# Mutating a minibinder against an SMP-30/Gluconolactonase/LRE-like protein

The target surface in question is made of β-strands and their connecting loops, with hydrophobic side chains lying among polar and charged ones. It belongs to an SMP-30/Gluconolactonase/LRE-like region domain-containing protein from Aspergillaceae.

Target sequence: MWNHITKKIIIADFKQGILELDPISRELQTIVSRYQGERLEGPNDLVISTDGVIYFTDQEMTGLRDPTARVFRLYPDGCLQLIISNGPSPNGLVLSRDEKALFVAMTRDNAVWYVPLLSDGSVQRIGRFSGYYGIGGPDGMAQDAEGNVLVAHSTLGTVFVHATNGELVMKIKSPRGVHTTNLTWGGPLMNVLYIVESETATILKVDWHCDGWLMNLEKE

Starting minibinder, 85 residues: GEPRLQELPLAGVPIDRNVFFFRSPDPDEPEDYVAVQSGDEVYIFNLDDPDEPVATMDVDEFLDLLAALVQAGFRLLSAVKIDRR

Backbone model:
């Protein structure tokens, strides 16, 4: 993930923690590996706010029996906060467009959690933004410029598209495998959706009706 | 409108870690590339012709290349993770 504030690439590494690659010096360094003396248990995904705040998931191979995985917030000054400590396999995440809420794919809850972020930084009542069924769960997520939340479901071969109020407005079905695990934006106007389907090693391409929403992408 | 779905099969490379999307520096005719990670190897495809990789390298070589591409004006559009089961 590109950090437009520091001009460096931020990497979630399952074994080493949160890493930072300086593209000028080509120096790779660990910027987070521990919380209160304990190693991170498997950083999975991250999103970076306009102000350079990094939100990341620490998945820890958890599920409904042991929903103890975590979601962290890292400020630019190095302050690391635990904001969720009861996650059943937290995976992909996106910030709302106004950055007042976080959407977290909780794979083993088969749901996307809505996490309100108050102006003082506190986290309020968490609810489910969307829910699914099946033996897998939501994995990667993206958001478009209209606020639709796109959710790749890792065993249904489907990207679910939800309006800002949570209503399902579209399904995109894979014509090949059923492991739709992640998605991202591309194309000249960032108006092409790419969906990663890992069962058959396929990337699916969909022309989108509006631009994607990415923090490190300014409109041209 | 209705979604128009296209398949980019990427020579059947088993994608098991990270996927990187990046764009060439020409603002008028940008070319988009995808780098897919399979184990310790990275396969790079041009998204306009994704049948065969244009380059293959290990992860360390790819990180060096990524840094050089950013310096040359390439844009890292996104890096997406494959959730391993």
């Amino acid at each position: 993930m590109w950090n437009h504030i520091t001009k460096k690439i931020i990497i979630a590494d399952f074994k080493q923690g949160i890493l930072e690659l300086d593209p000028i010096s080509r120096e790779l360094q660990t910027i987070v590996s521990r919380y209160q003396g304990e190693r991170l248990e498997g950083p999975n995904d991250l999103v970076i706010s306009t102000d350079g705040v990094i939100y990341f998931t620490d998945q820890e191979m958890t599920g409904l029996r042991d929903p103890t995985a975590r979601v962290f917030r890292l400020y630019p000054d190095g302050c690391l906060q635990l904001i969720i400590s009861n996650g059943p396999s937290p995976n992909g995440l996106v910030l709302s467009r106004d950055e007042k809420a976080l959407f977290v794919a909780m794979t083993r809850d088969n749901a996307v959690w809505y996490v309100p972020l108050l102006s003082d930084g506190s986290v309020q009542r968490i609810g489910r933004f969307s829910g699914y069924y099946g033996i897998g769960g939501p994995d990667g997520m993206a958001q478009d410029a209209e606020g639709n939340v796109l959710v790749a479901h890792s065993t249904l071969g489907t990207v679910f598209v939800h309006a800002t109020n949570g209503e399902l407005v579209m399904k995109i079905k894979s014509p090949r495998g059923v492991h739709t695990t992640n998605l991202t934006w591309g194309g000249p106007l960032m108006n092409v959706l790419y969906i990663v389907e890992s069962e058959t090693a396929t990337i699916l391409k969909v022309d989108w009706h509006c631009d994607g929403w990415l923090m490190n992408l300014e409109k041209e | 409108g209705e979604p128009r779905l296209q398949e980019l099969p990427l020579a059947g490379v088993p994608i098991d870690r990270n996927v990187f999307f990046f764009r060439s520096p020409d603002p008028d005719e940008p070319e988009d590339y995808v780098a897919v990670q399979s184990g310790d190897e990275v396969y790079i495809f041009n998204l306009d012709d994704p049948d065969e990789p244009v380059a293959t390298m290990d992860v360390d070589e790819f990180l060096d290349l990524l840094a050089a591409l950013v310096q040359a004006g390439f844009r890292l559009l996104s890096a997406v993770k494959i959730d391993r089961r």

All structures and outcomes here are model predictions, so experiments might show something different. Each design is made from, and compared with, the best so far, called the parent sequence. Target residues are marked as such; all others are the binder's.

## 1. R4K/E7Q

Q: Does R4K/E7Q damage the interface?

A: No, predicted binding holds. Loop position 4 keeps its positive charge, while position 7 in the first strand loses its negative one. Neither version docks reliably, so no contacts can be compared. The starting sequence remains the parent.

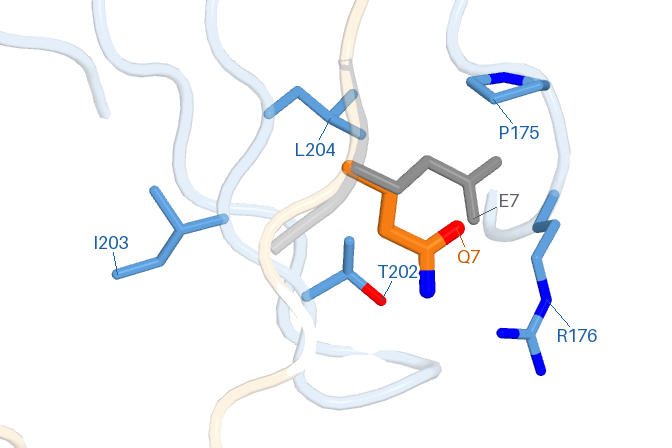
E7Q is shown with the old side chain in gray, the new one in orange, and target residues, including P175, R176 and L204, in blue. Only one of the repeated predictions is pictured each time, with dashes for its possible hydrogen bonds; a bond that most other predictions lack is treated as absent in the text.

## 2. L10F/Q71R

Q: Is binding impaired by L10F/Q71R?

A: Yes, it is predicted to be. A loop leucine becomes aromatic and a helix glutamine becomes positive. Without a dependable model of the complex, the cause is unclear. Both mutations are dropped.

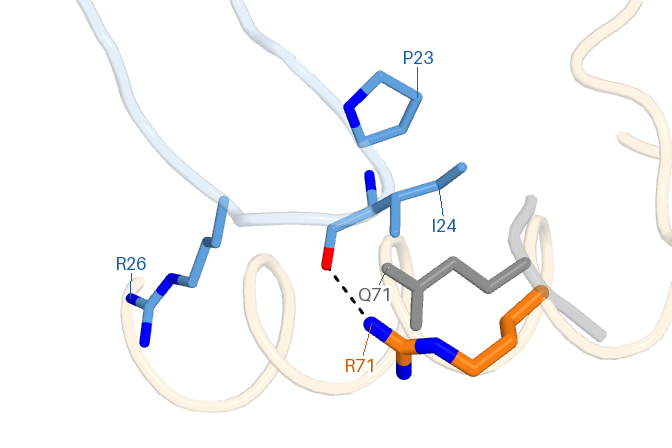
Q71R is shown with target P23, I24 and R26.

## 3. P3D/V34Y/A67E/K81N

Q: P3D/V34Y/A67E/K81N: good idea or bad idea for binding?

A: Bad idea; computed binding drops. The binder becomes more negative and gains a bulky ring in its third strand, but its placement is too uncertain to explain the loss. The parent sequence stays.

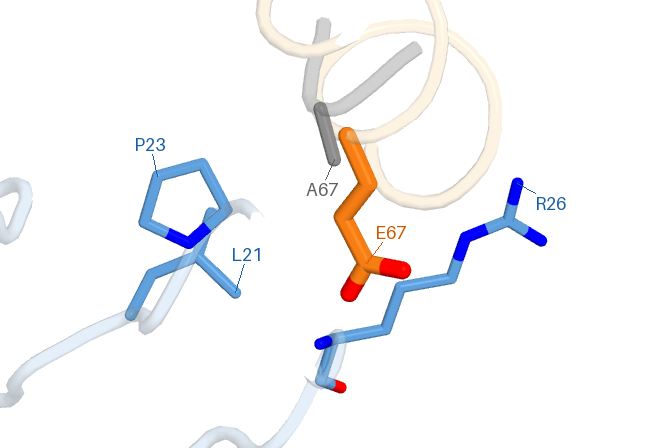
A67E is shown with target L21, P23 and R26.

## 4. L10F/R75K

Q: Where does L10F/R75K stand relative to the parent sequence?

A: Behind it in predicted binding, so it is discarded. Both designs containing L10F have lost ground, which casts suspicion on the phenylalanine, but neither tests it alone or docks convincingly.

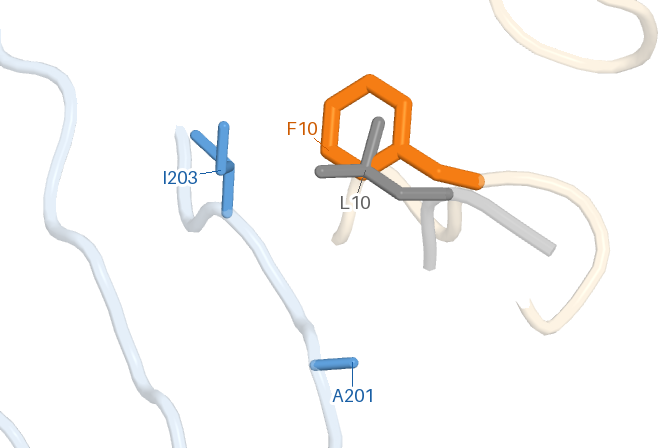
L10F is shown with target A201 and I203.

## 5. L8A/R23E

Q: What is the expected binding outcome of L8A/R23E?

A: Probably greatly improved binding. The binder now settles into a definite position. A8 forms a backbone-to-backbone hydrogen bond with target I203, while E23, in the second strand, rests against target G187 and hydrogen-bonds to its backbone.

A backbone bond does not require alanine, so replacing the long, positive arginine may be what matters, although the mutations are not tested separately. This design becomes the parent sequence.

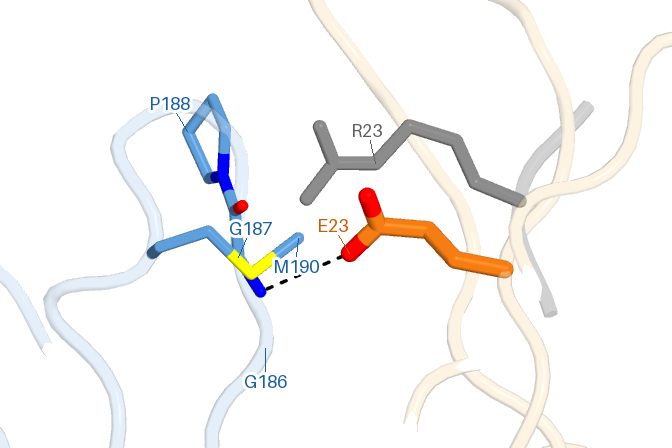
R23E is shown with target G186, G187, P188 and M190.

## 6. A8L/E23Q/P30V/A79P

Q: Does A8L/E23Q/P30V/A79P harm the interface?

A: No, it likely benefits binding. The restored L8 keeps its backbone bond and adds packing against target I203 and K205. Q23 still hydrogen-bonds to target G187, so that bond needs no negative charge. V30 lies against target P188, as the proline did. In another loop, P79 meets target M1 and L46, which alanine only grazed.

Elsewhere, Q71 gains a hydrogen bond to target R26, and D83 is no longer close to the like-charged target D13, though R75 and S78 each lose a contact. Added hydrophobic packing plausibly helps, but no single mutation can take the credit. All four pass into the new parent sequence.

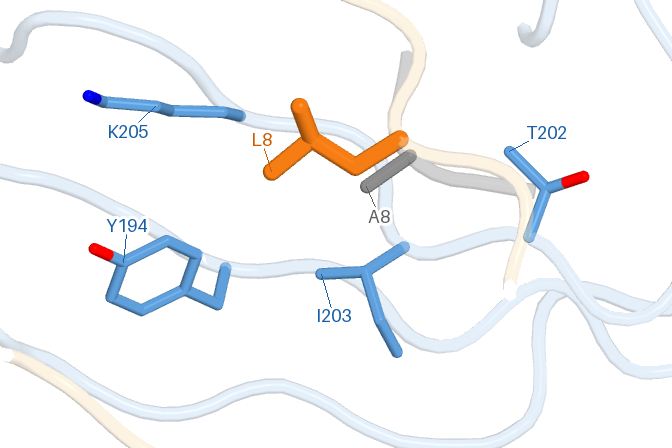
A8L is shown with target Y194, I203 and K205.

## 7. L8V/V13R/V19M/P27M

Q: Is binding weakened by L8V/V13R/V19M/P27M?

A: Yes, in the model it is. The shorter V8 keeps its contacts with target I203 but no longer reaches target K205. M19 lies on target V196 as valine did, while I15 loses its own contact there. Positions 13 and 27 have little or no contact in either version. Thinner packing may explain the decline, and the parent sequence stays.

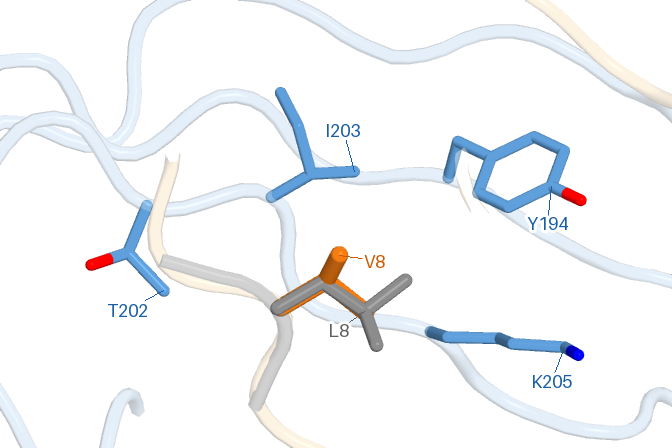
L8V is shown with target Y194, I203 and K205.

## 8. L5Y/L66R

Q: Is L5Y/L66R a good or a bad idea for binding?

A: A bad one; predicted affinity falls. L5 nestles among target P175, L204 and V206, and tyrosine loses the contact with target L204, suggesting that a flat, polar-tipped ring fits this patch less well. R66 brings a charge near the hydrophobic target I9. I15, L76 and P79 also lose some packing. Either mutation could be responsible, and neither is kept.

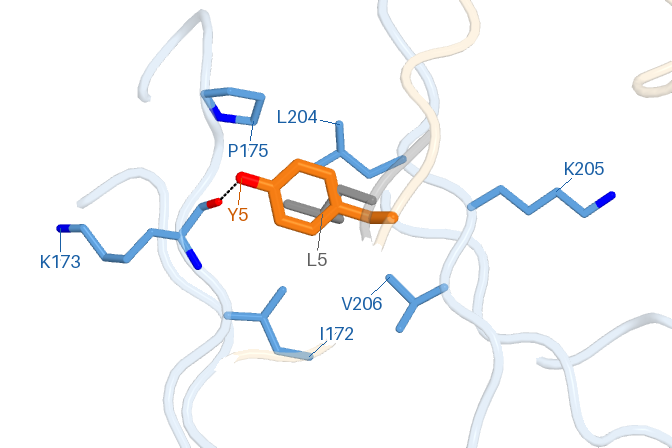
L5Y is shown with target P175, L204 and V206.

## 9. E7D/R17Y

Q: How does E7D/R17Y compare with the parent sequence?

A: About level in modelled binding. The shorter D7 keeps the salt bridge to target R176 but gives up packing on target P175 and L204. Y17 leans on target F14, which arginine only brushed, and hydrogen-bonds to the backbone of target P43. Gains and losses may cancel. The parent sequence is unchanged.

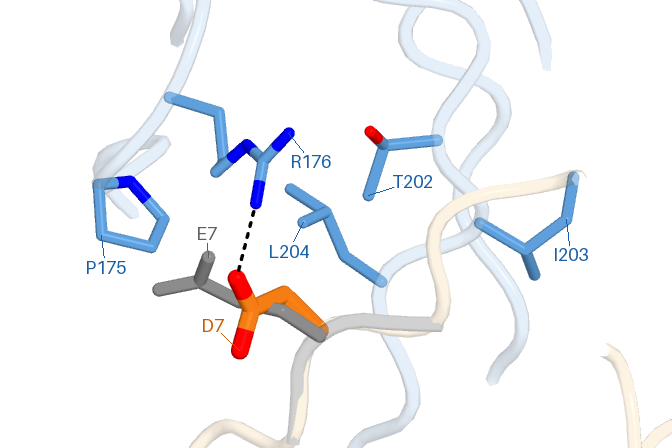
E7D is shown with target P175, R176 and L204.

## 10. Q23L/A67W

Q: What should Q23L/A67W do to binding?

A: Probably diminish it. Leucine has no polar side-chain group, so position 23 loses its hydrogen bond to target G187. W67 covers target P23 and R26, as alanine did. Q71 switches its hydrogen bond from target R26 to the backbone of target P23, and L76 leaves target W2. The missing bond at position 23 is a plausible cause, but tryptophan's bulk cannot be excluded. The design is set aside.

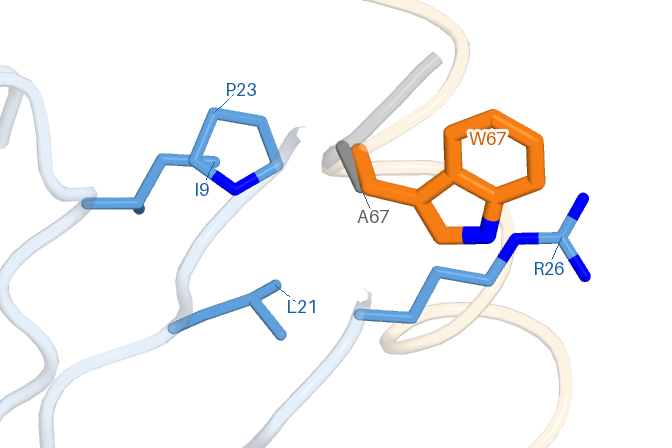
A67W is shown with target L21, P23 and R26.

## 11. E7P/A68R

Q: Does the interface suffer from E7P/A68R?

A: No, binding likely holds. P7 touches target R176 but cannot form a salt bridge, and R68 puts a positive charge beside target R26, which loses its contacts with A67 and Q71. A new salt bridge from D64 to target R26, and S78 packing against target T184, may compensate. Neither mutation is carried forward.

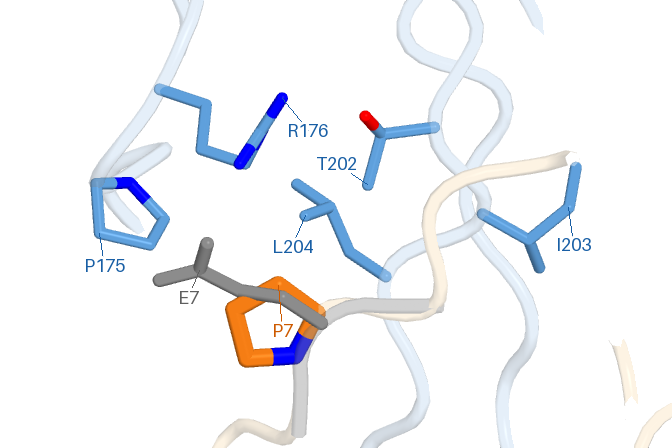
E7P is shown with target P175, R176 and L204.

## 12. P3I/A67Y

Q: Is binding impaired by P3I/A67Y?

A: No, it is predicted to be preserved. I3 stays on target M170 but loses target V206. Y67 extends the helix's contacts to target L21 and D22 and hydrogen-bonds to the backbone of target R26, while Q71 moves its bond to target P23. These changes bring no net gain, so the parent sequence stays.

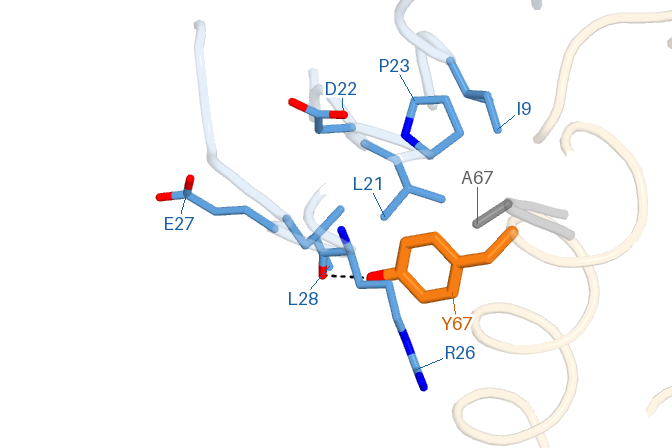
A67Y is shown with target L21, D22, P23 and R26.

## 13. R4D/L8S/V19W/A67Q

Q: R4D/L8S/V19W/A67Q: good or bad for binding?

A: Bad; expected binding drops. The small, polar S8 retains the backbone bond but loses leucine's packing against target I203 and K205. W19 and Q67 keep their predecessors' partners, position 4 stays marginal, and Q71 loses its bond to target R26. Together with design 7, this suggests that leucine is useful at position 8 in this background, although both designs also enlarge residue 19. Nothing is kept.

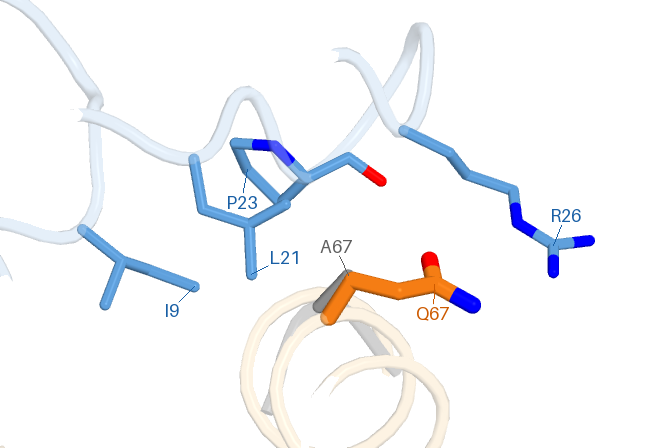
A67Q is shown with target L21, P23 and R26.

## 14. A67D/L76I

Q: Where does A67D/L76I stand against the parent sequence?

A: Level with it in computed binding. D67 adds contact with target L21, while I76, in a loop, holds target I9 but loses target W2. Other contacts trade off: K81 gains a hydrogen bond to the backbone of target N44, for example, as V19 slips off target V196. The parent sequence is retained.

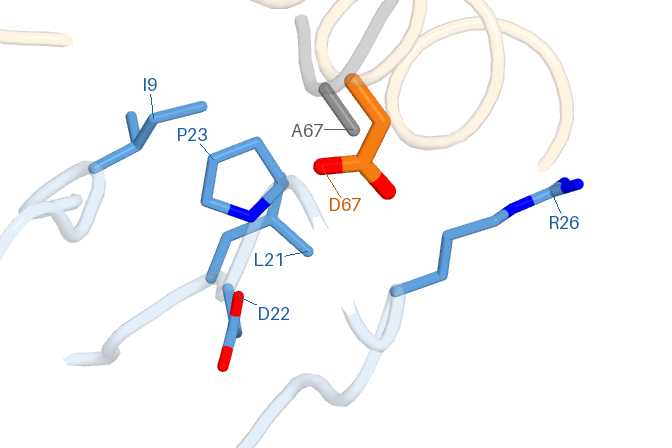
A67D is shown with target L21, D22, P23 and R26.

## 15. V19F/A67V

Q: What is the expected outcome of V19F/A67V?

A: Probably unchanged binding. F19 reaches target N182 as well as target V196, and V67, L63 and L66 all gain contact with target L21. Meanwhile, I15 loses target S198, and Q71 changes partners again. Touching more of the target does not necessarily improve the prediction, and neither mutation is adopted.

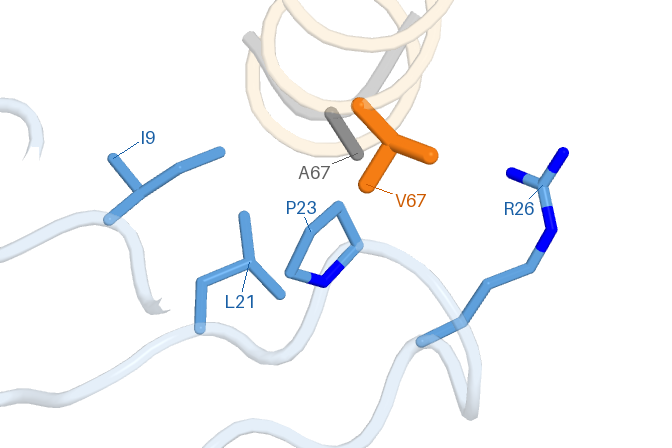
A67V is shown with target L21, P23 and R26.

## 16. A67Y/R84A

Q: Does A67Y/R84A damage the interface?

A: No, binding is likely maintained. This time Y67 touches only alanine's partners, target P23 and R26. Near the binder's C-terminus, A84 gives up the salt bridge to target D13 and hydrogen-bonds to that residue through its own backbone, suggesting that the charge pair is replaceable. The parent sequence stays.

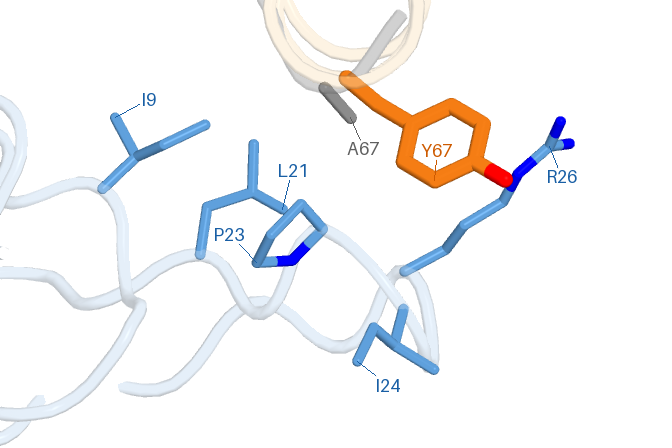
A67Y is shown with target P23, I24 and R26.

## 17. Q6Y/A67E/Q71H/R84H

Q: Is binding reduced by Q6Y/A67E/Q71H/R84H?

A: No, the model has it about the same. Y6 keeps both the packing and the backbone pairing with target K205. E67 forms a salt bridge with target R26, perhaps replacing the bond from Q71, while H71 bonds to the backbone of target P23. H84 trades the salt bridge with target D13 for a hydrogen bond and touches target Q16. The mutations are not kept.

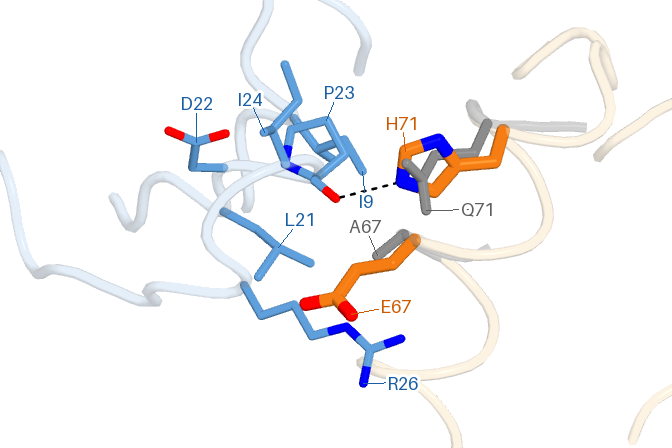
A67E and Q71H are shown with target L21, P23 and R26.

## The overall best design

Design 6 is the best, with predicted binding far above that of the start. Because position 8 returns to leucine, its net change is R23Q/P30V/A79P.

Final sequence: GEPRLQELPLAGVPIDRNVFFFQSPDPDEVEDYVAVQSGDEVYIFNLDDPDEPVATMDVDEFLDLLAALVQAGFRLLSPVKIDRR

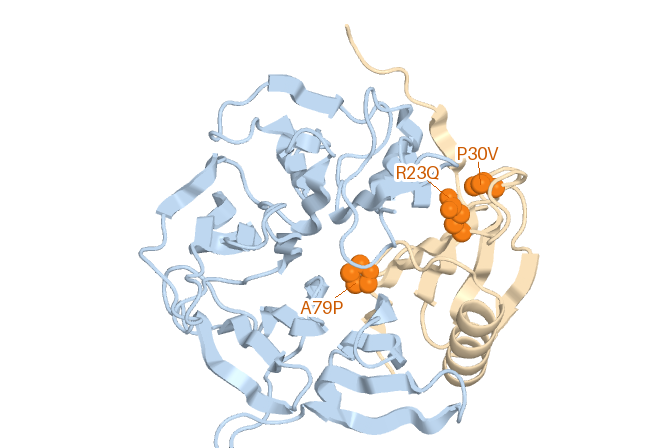
The whole final complex is shown with the target in pale blue, the binder in pale orange, and side chains that differ from the start as orange spheres.

## What this target wants from a binder

The predictions favor backbone pairing along two stretches: Q6, L8 and L10 bond to target K205, I203 and A201, while V80 and I82 pair with the segment spanning target A12 to F14. Hydrophobic side chains surround these bonds, including I15, F21 and L47 on the face bearing target Y194, V196 and I203, although these three binder positions are untested.

Among the mutated positions, the predictions favor leucine at 5 and 8, and a side chain at 23, such as glutamine or glutamate, that can hydrogen-bond to the backbone of target G187. Proline at 79, packed against target M1 and L46, also belongs to the best combination. Each preference is inferred from mutations made in groups.

Position 67 accepts small, acidic or tyrosine side chains without a net gain, and the salt bridges from positions 7 and 84 appear replaceable. The predictions argue against tyrosine at 5, valine or serine at 8, phenylalanine at 10, and leucine or arginine at 23.